The binder, a nanobody, covered a largely hydrophobic helix and the neighbouring loops of TrbC, a type-F conjugative transfer pilin assembly protein from Gammaproteobacteria. The structures and binding effects described here were all computed, and none was measured.

Target sequence: MKKLFLAILISLSTSFSYADNETESLNMEQNKNELAYFLSSSIPEKTLASLIKAAENQGVPVYFNGLIDDSVDKTAKYMLYLVQKYKIQGVEIDPNRFEYYGVKAVPALVKRCGEAFDIIYGSGSILQSLSIIDSEGDCRYEK

Starting nanobody: QVQLQESGGGLVQAGGSLRLSCAASGNTFSIYFMGWYRQAPGKEREFVAAILSSGTTDYADSVKGRFTISRDNAKNTVYLQMNSLKPEDTAVYYCASGFPAYWGQGTQVTVSS

The two are predicted to dock like this:
């Protein structure tokens, strides 16, 4: 089932300040411009590898919400297999970014412009998704 | 970019111990997963040990009870304490961040009989 939502969300995180360097210390209150691509191991292997490669080619980081079956071993083995078979870079796990942007489904592309961000869902190409954001999103005026 | 630098490898007799270190530098804002992989001559790279930012650890079956992974979050450094080393532990050991988003250059561990 293909879902395409153009969601224009302005989300100000609560005033959390992370005082140390743990993964949960990522300071989303820094008004940074970023691109982020959200995927999951639930995406079939060939499609997942193709999407990761597409993100790599565009310089867009890829994030998973968590571990496969809550298993470090299973996750590490599966991702190593993909990296070697498809010649792709791996992914990061960052549940804080999923929560901050309110990512509800994958694939999802986020473009953040300062305190605002746009999110678009679905399997369209990253370039097509950016074109939609750049024509209709809150970040369309970002220099 | 994350840069990972391993150290602590070398030659050791079977039954001996080594401690590997991996220092992470650069833009390391998300270090949820740090881990060790290894590659023996003629074999594919394999998972060895991992530690999450929460302190949760996991190990390959072949090293459980002999290897201990730990981290110092303030220094962005991960350690692998390797005890009761066997000749089959001989490999290049690689530090990794993410799954795996970044690799170190590797450090050679050689365990002699």
């Amino acid at each position: 089932m293909k879902k395409l939502f153009l969601a224009i969300l302005i989300s100000l995180s609560t005033s959390f300040s992370y005082a140390d360097n743990e993964t949960e210390s990522l300071n989303m209150e820094q008004n940074k411009n970023e691109l982020a691509y959200f995927l999951s191991s639930s995406i079939p292997e060939k499609t997942l590898a193709s999407l990761i490669k597409a993100a790599e080619n565009q310089g867009v980081p890829v994030y998973f919400n968590g571990l496969i079956d809550d298993s470090v071993d299973k996750t590490a083995k599966y991702m190593l297999y993909l990296v070697q078979k498809y010649k792709i870079q791996g992914v990061e796990i960052d549940p804080n970014r999923f929560e901050y942007y309110g990512v509800k489904a994958v694939p999802a592309l986020v473009k953040r412009c300062g305190e605002a961000f746009d999110i678009i869902y679905g399997s369209g190409s990253i370039l097509q998704s950016l074109s939609i954001i750049d024509s209709e999103g809150d970040c369309r005026y970002e220099k | 970019q994350v840069q990972l630098q391993e150290s602590g490898g070398g030659l050791v007799q079977a039954g001996g111990s080594l401690r590997l270190s991996c220092a992470a530098s650069g833009n390391t804002f998300s270090i949820y997963f740090m881990g060790w992989y290894r590659q023996a001559p003629g074999k594919e790279r394999e998972f060895v040990a991992a530690i999450l930012s929460s302190g949760t650890t996991d190990y390959a079956d072949s090293v459980k009870g002999r290897f201990t992974i730990s981290r110092d979050n303030a220094k962005n450094t991960v350690y692998l304490q390797m005890n009761s080393l066997k000749p089959e532990d001989t490999a290049v050991y690689y530090c990794a961040s993410g799954f795996p988003a970044y690799w170190g250059q590797g450090t050679q561990v050689t365990v002699s009989s």

Numbering runs sequentially along each chain, without an antibody scheme. At the start, the binder's F99 in CDR3 rested against target L67, T75, A76, M79 and I93, while the backbone of binder positions 99 to 101 hydrogen-bonded to the target loop from Q89 to V91. Binder F33 and L52 met target V72, and framework aromatics lay along the helix. Each mutant was compared with the baseline, the best design so far.

The first mutant combined F to L at position 29, G to R at position 98 and F to L at position 99, and was predicted to impair binding severely. It could not be placed reliably on the target. Leucine may have filled the hydrophobic site less well than the F99 ring, or arginine may have been too bulky beside target V91 and E92.

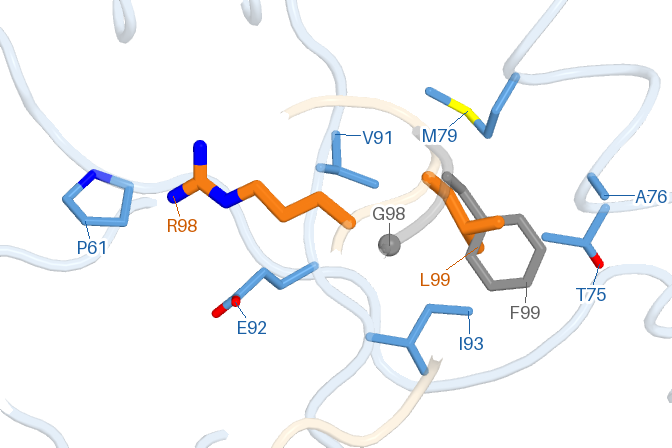
F to L at position 99 and G to R at position 98 near target M79, V91, E92 and I93, with old side chains gray, new ones orange and target residues blue. Only one of the repeated predictions is pictured each time, with dashes for its possible hydrogen bonds; some don't hold up in repeat predictions, and the text doesn't count them.

With F to S at position 29 and P to V at position 100, the design was superior by the score. Position 29, in CDR1, made no lasting contact in either form. The binder's V100 kept proline's backbone hydrogen bond to target G90 and added a hydrophobic contact with target V83, a plausible benefit, although binder F47 let go of target V72. Both mutations entered the baseline.

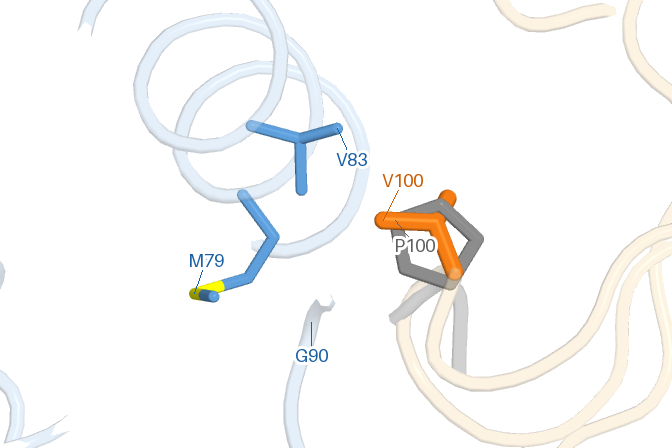
P to V at position 100, with target M79, V83 and G90.

Changing I to T at position 31, Y to N at position 32 and A to D at position 50 was predicted to destabilize the complex greatly. No dependable binding geometry emerged. The mutant gave up the ring that had leaned on target I93 and put a charge in CDR2 where alanine had grazed the nonpolar target V72.

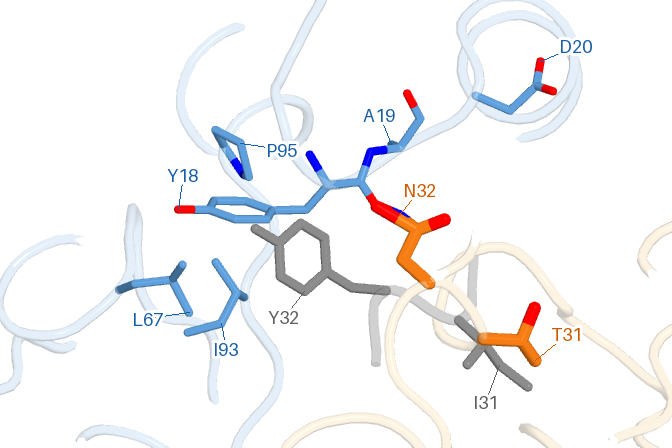
Y to N at position 32 and I to T at position 31, with target L67, I93 and P95.

A mutant with I to T at position 31 and F to Y at position 33 was inferior by the score. Position 31 stayed off the target, tyrosine added target A76 to the old V72 contact, and binder S30 and Y102 gained hydrogen bonds to target E92. These added contacts did not explain the decline.

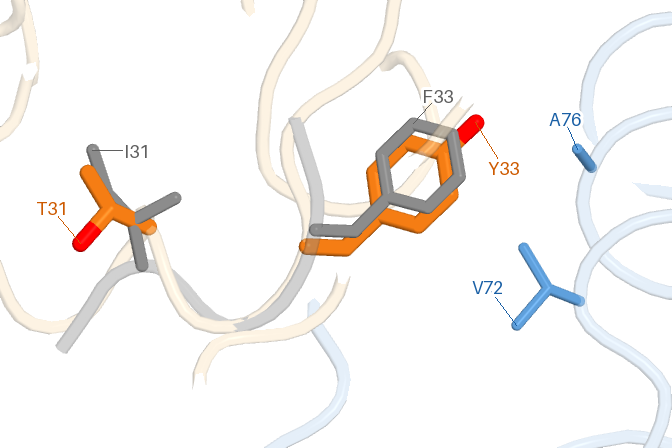
F to Y at position 33 and I to T at position 31, with target V72 and A76.

Pairing Y to N at position 32 with S to K at position 97 left predicted binding about the same. Asparagine traded packing on target I93 for a hydrogen bond to target D94. In CDR3, lysine formed a salt bridge with target E92, where serine had made no stable contact. Polar gains may have offset lost packing, and the baseline was kept.

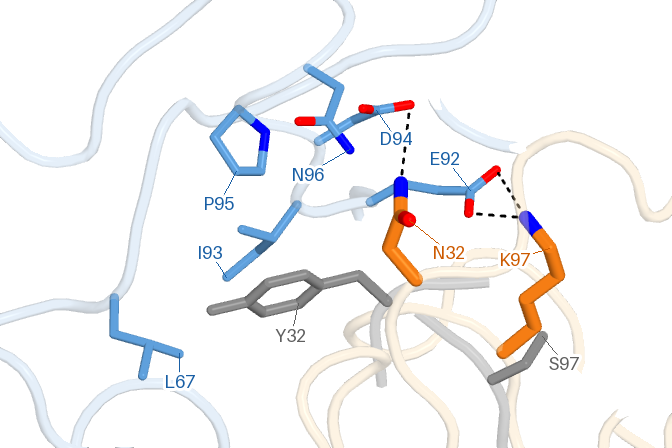
Y to N at position 32 and S to K at position 97, with target E92, I93 and D94.

F to Y at position 33, together with S to K at position 97, made little difference to the score. The lysine again reached target E92, but tyrosine only brushed target V72 and A76, where phenylalanine had sat firmly on V72. The salt bridge evidently did not guarantee an advantage.

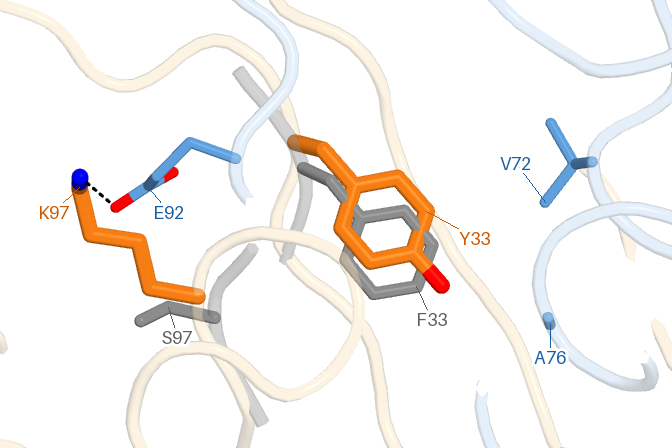
F to Y at position 33 and S to K at position 97, with target V72, A76 and E92.

Combining A to D at position 50 with S to K at position 97 was predicted to impair binding sharply. The model found no convincing placement. Since the lysine had been tolerated in other mutants, suspicion fell on the aspartate, which in this setting may have been shielded from water near target V72.

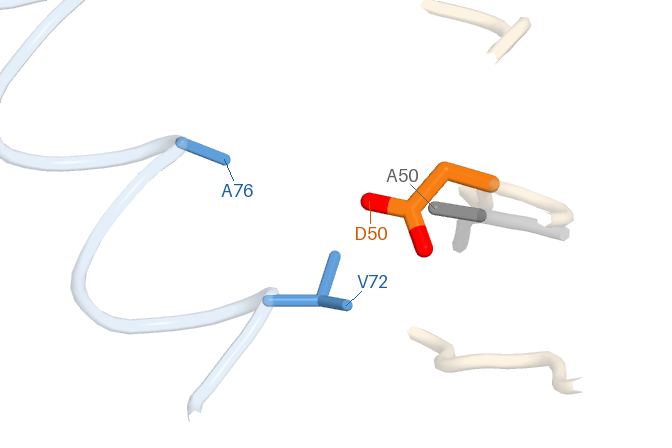
A to D at position 50, with target V72 and A76.

The mutant carrying Y to M at position 32, A to R at position 50 and F to Q at position 99 was far inferior by the score. Its position on the target was uncertain. Rings that had faced hydrophobic target residues were gone and a long, charged side chain replaced a small one, so several causes were possible.

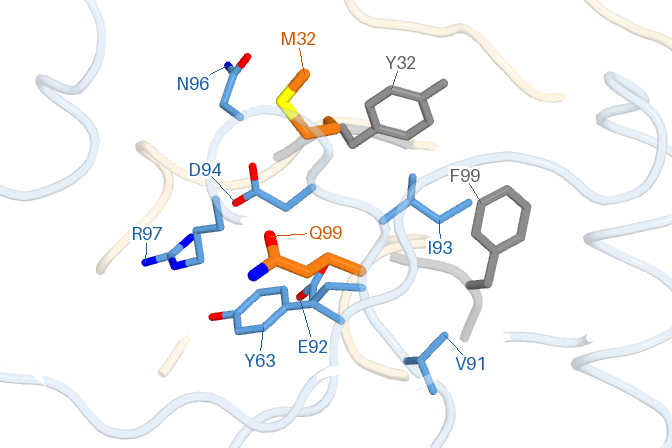
F to Q at position 99 and Y to M at position 32, laid onto the earlier design's pose, with target V91, E92, I93 and D94.

I to T at position 31 plus A to D at position 50 was predicted to destabilize the complex markedly. Again no trustworthy arrangement was found. The binder's I31 had not been holding the target, so the charge beside target V72 seemed the likelier cause, though threonine may have contributed.

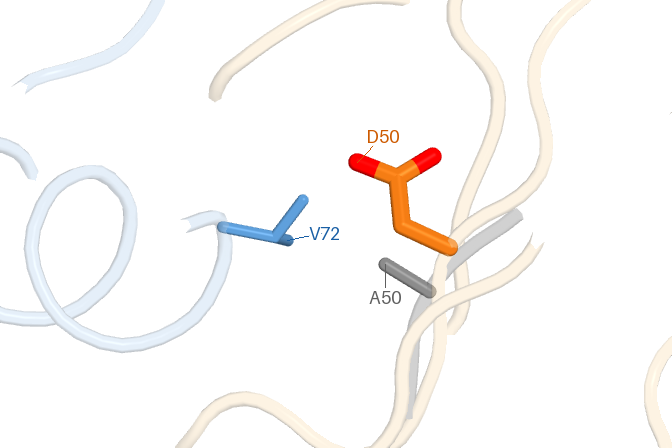
A to D at position 50, with target V72.

Introducing N to R at position 27 and F to W at position 99 gave a design far inferior by the score. Arginine formed a salt bridge with target E92, which asparagine had not engaged. Tryptophan kept much of the hydrophobic packing but lost target A76 and the backbone hydrogen bond to target V91, and the binder shifted. The larger ring may have pushed CDR3 out of register.

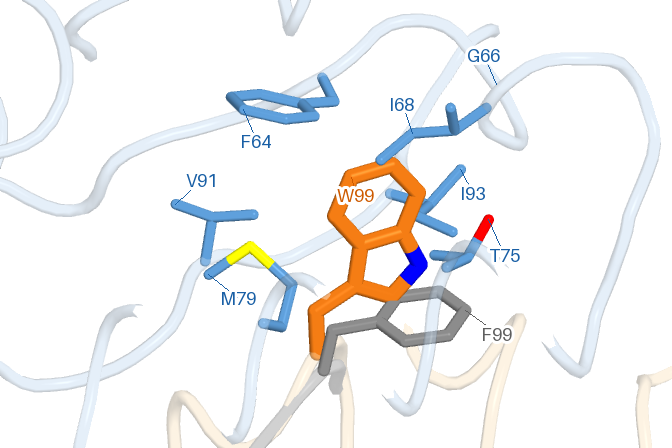
F to W at position 99, with target T75, M79, V91 and I93.

The next mutant, with F to S at position 33, T to A at position 57 and S to K at position 97, was predicted to improve binding greatly. Serine gave up the contact with target V72, and position 57 in CDR2 remained off the interface. Lysine paired with target E92, and binder F47 gained packing on target K77. Removing the ring may have let the binder settle better, but no mutation was isolated. All three were carried into the baseline.

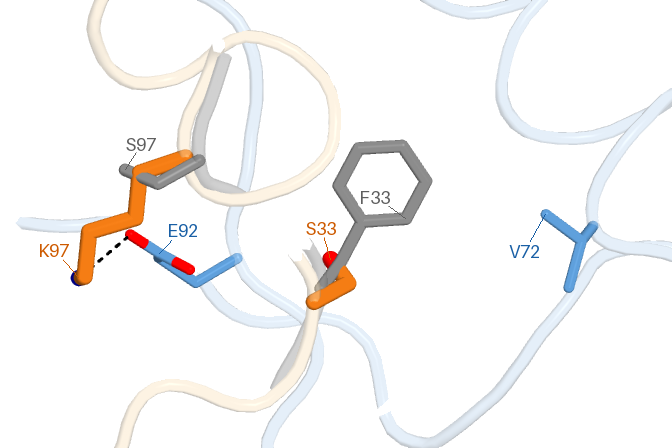
F to S at position 33 and S to K at position 97, with target V72 and E92.

Against this baseline, T to I at position 28, Y to N at position 32 and S to Y at position 33 proved inferior by the score. Position 28 stayed clear of the target, and asparagine lost tyrosine's packing on target I93 and P95. The new Y33 reached target L67, V72 and I93, yet binder F47 left target K77 and binder D58 lost its hydrogen bond to the target D73 backbone. The added bulk perhaps disturbed the fit along the helix.

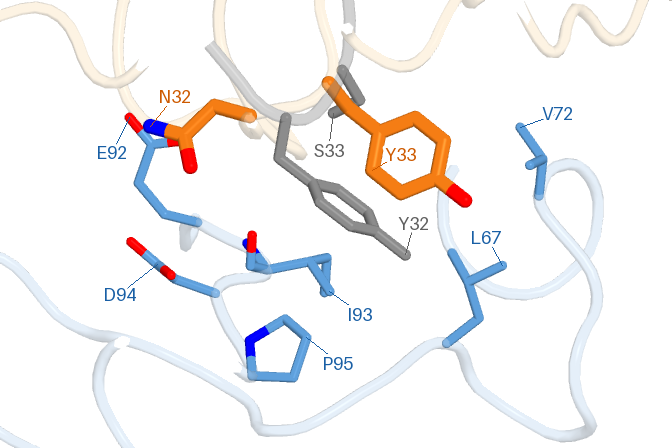
Y to N at position 32 and S to Y at position 33, with target L67, V72, I93 and P95.

I to T at position 31, Y to N at position 32 and S to Y at position 33 were together predicted to impair binding heavily. Threonine and asparagine only skimmed target I93 and D94. Tyrosine lay against target L67 and I93, while binder L52 lost target V72 and binder F47 moved from target K77 to V72. Contacts gained by a ring at position 33 again coincided with losses elsewhere.

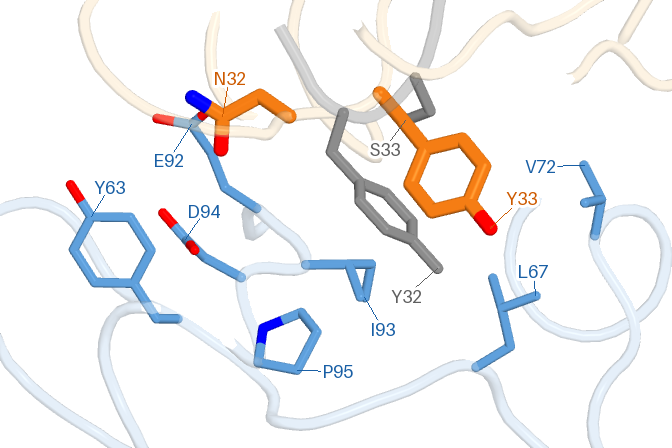
Y to N at position 32 and S to Y at position 33, with target L67, V72, I93 and D94.

A large destabilization of the complex was predicted for N to Y at position 27, Y to R at position 32 and V to F at position 100. The mutant had no well-defined placement. Arginine was perhaps a poor partner for target I93 and P95, or phenylalanine may have crowded the backbone hydrogen bond to target G90.

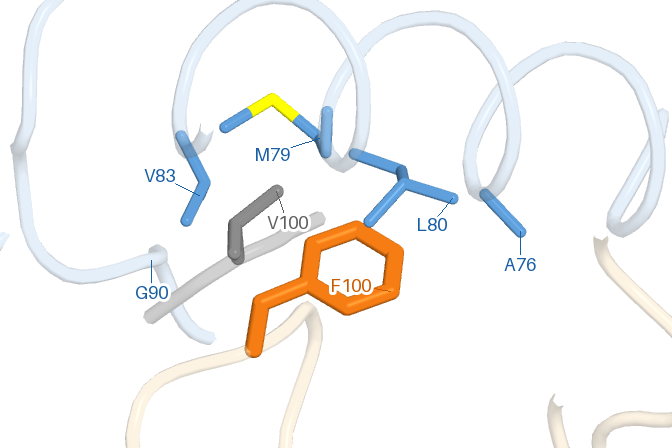
V to F at position 100, with target M79, L80, V83 and G90.

The design with D to F at position 58, F to H at position 99 and V to L at position 100 was far inferior by the score. It could not be docked with confidence. It removed the aspartate that had hydrogen-bonded to the target D73 backbone and put a smaller, more polar ring in the hydrophobic site, and either could have been costly.

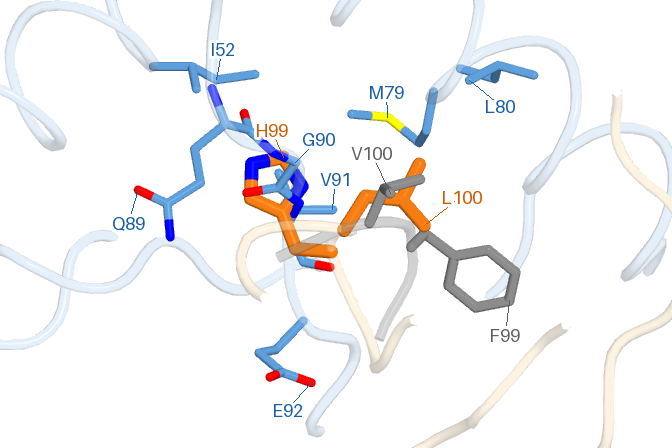
F to H at position 99 and V to L at position 100, laid onto the earlier design's pose, with target M79, G90, V91 and E92.

With Y to N at position 32 and A to D at position 50, predicted binding was essentially unchanged. Asparagine lost target I93 and P95, but aspartate settled against target V72, and binder S29 gained hydrogen bonds to target E92 and the I93 backbone. Aspartate had previously accompanied large losses with F33 present, so the smaller S33 may have left it room or access to water. The baseline stood.

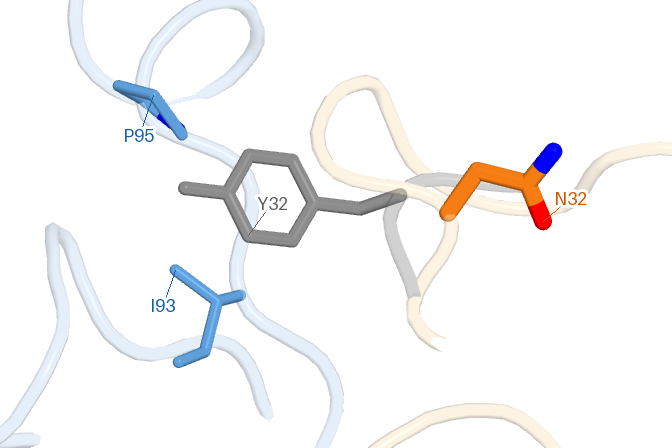
Y to N at position 32, with target I93 and P95.

The best design overall was far superior to the start by the score, with a confidently modelled interface. It carried F to S at positions 29 and 33, T to A at position 57, S to K at position 97 and P to V at position 100.

Final nanobody: QVQLQESGGGLVQAGGSLRLSCAASGNTSSIYSMGWYRQAPGKEREFVAAILSSGTADYADSVKGRFTISRDNAKNTVYLQMNSLKPEDTAVYYCAKGFVAYWGQGTQVTVSS

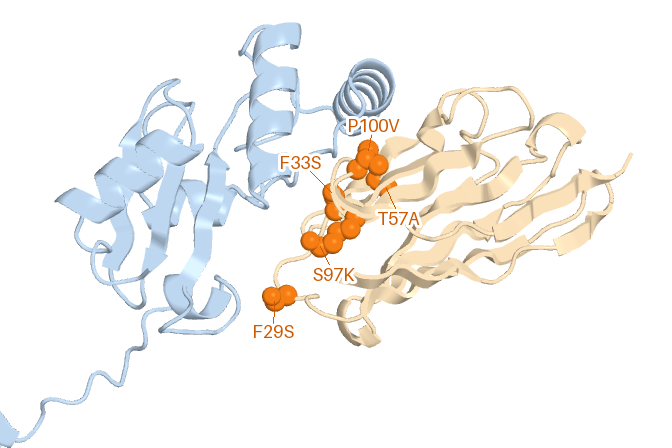
The whole final complex, with the target pale blue, the binder pale orange and side chains that differ from the start as orange spheres.

The predictions favored phenylalanine at binder position 99, against target L67, V72, T75, A76, M79 and I93, with the CDR3 backbone bonded to target Q89, G90 and V91. They also favored valine at position 100, and lysine at position 97 facing target E92 together with a small residue at position 33, although these gains came only in combinations. Along the target helix, the best design kept binder Y37 and W103 on L80, F47 on D73, A76 and K77, and L52 and D58 on V72. Binder Y32 suited target I93 and P95, though asparagine was sometimes tolerated.

The predictions argued against replacing the binder's F99, restoring a ring at position 33, or placing a charge at position 50 while F33 remained. Threonine at position 31 also appeared only in mutants that were inferior by the score. Extra contacts alone were a poor guide, and preserving the fit of CDR3 and the framework appeared to matter more.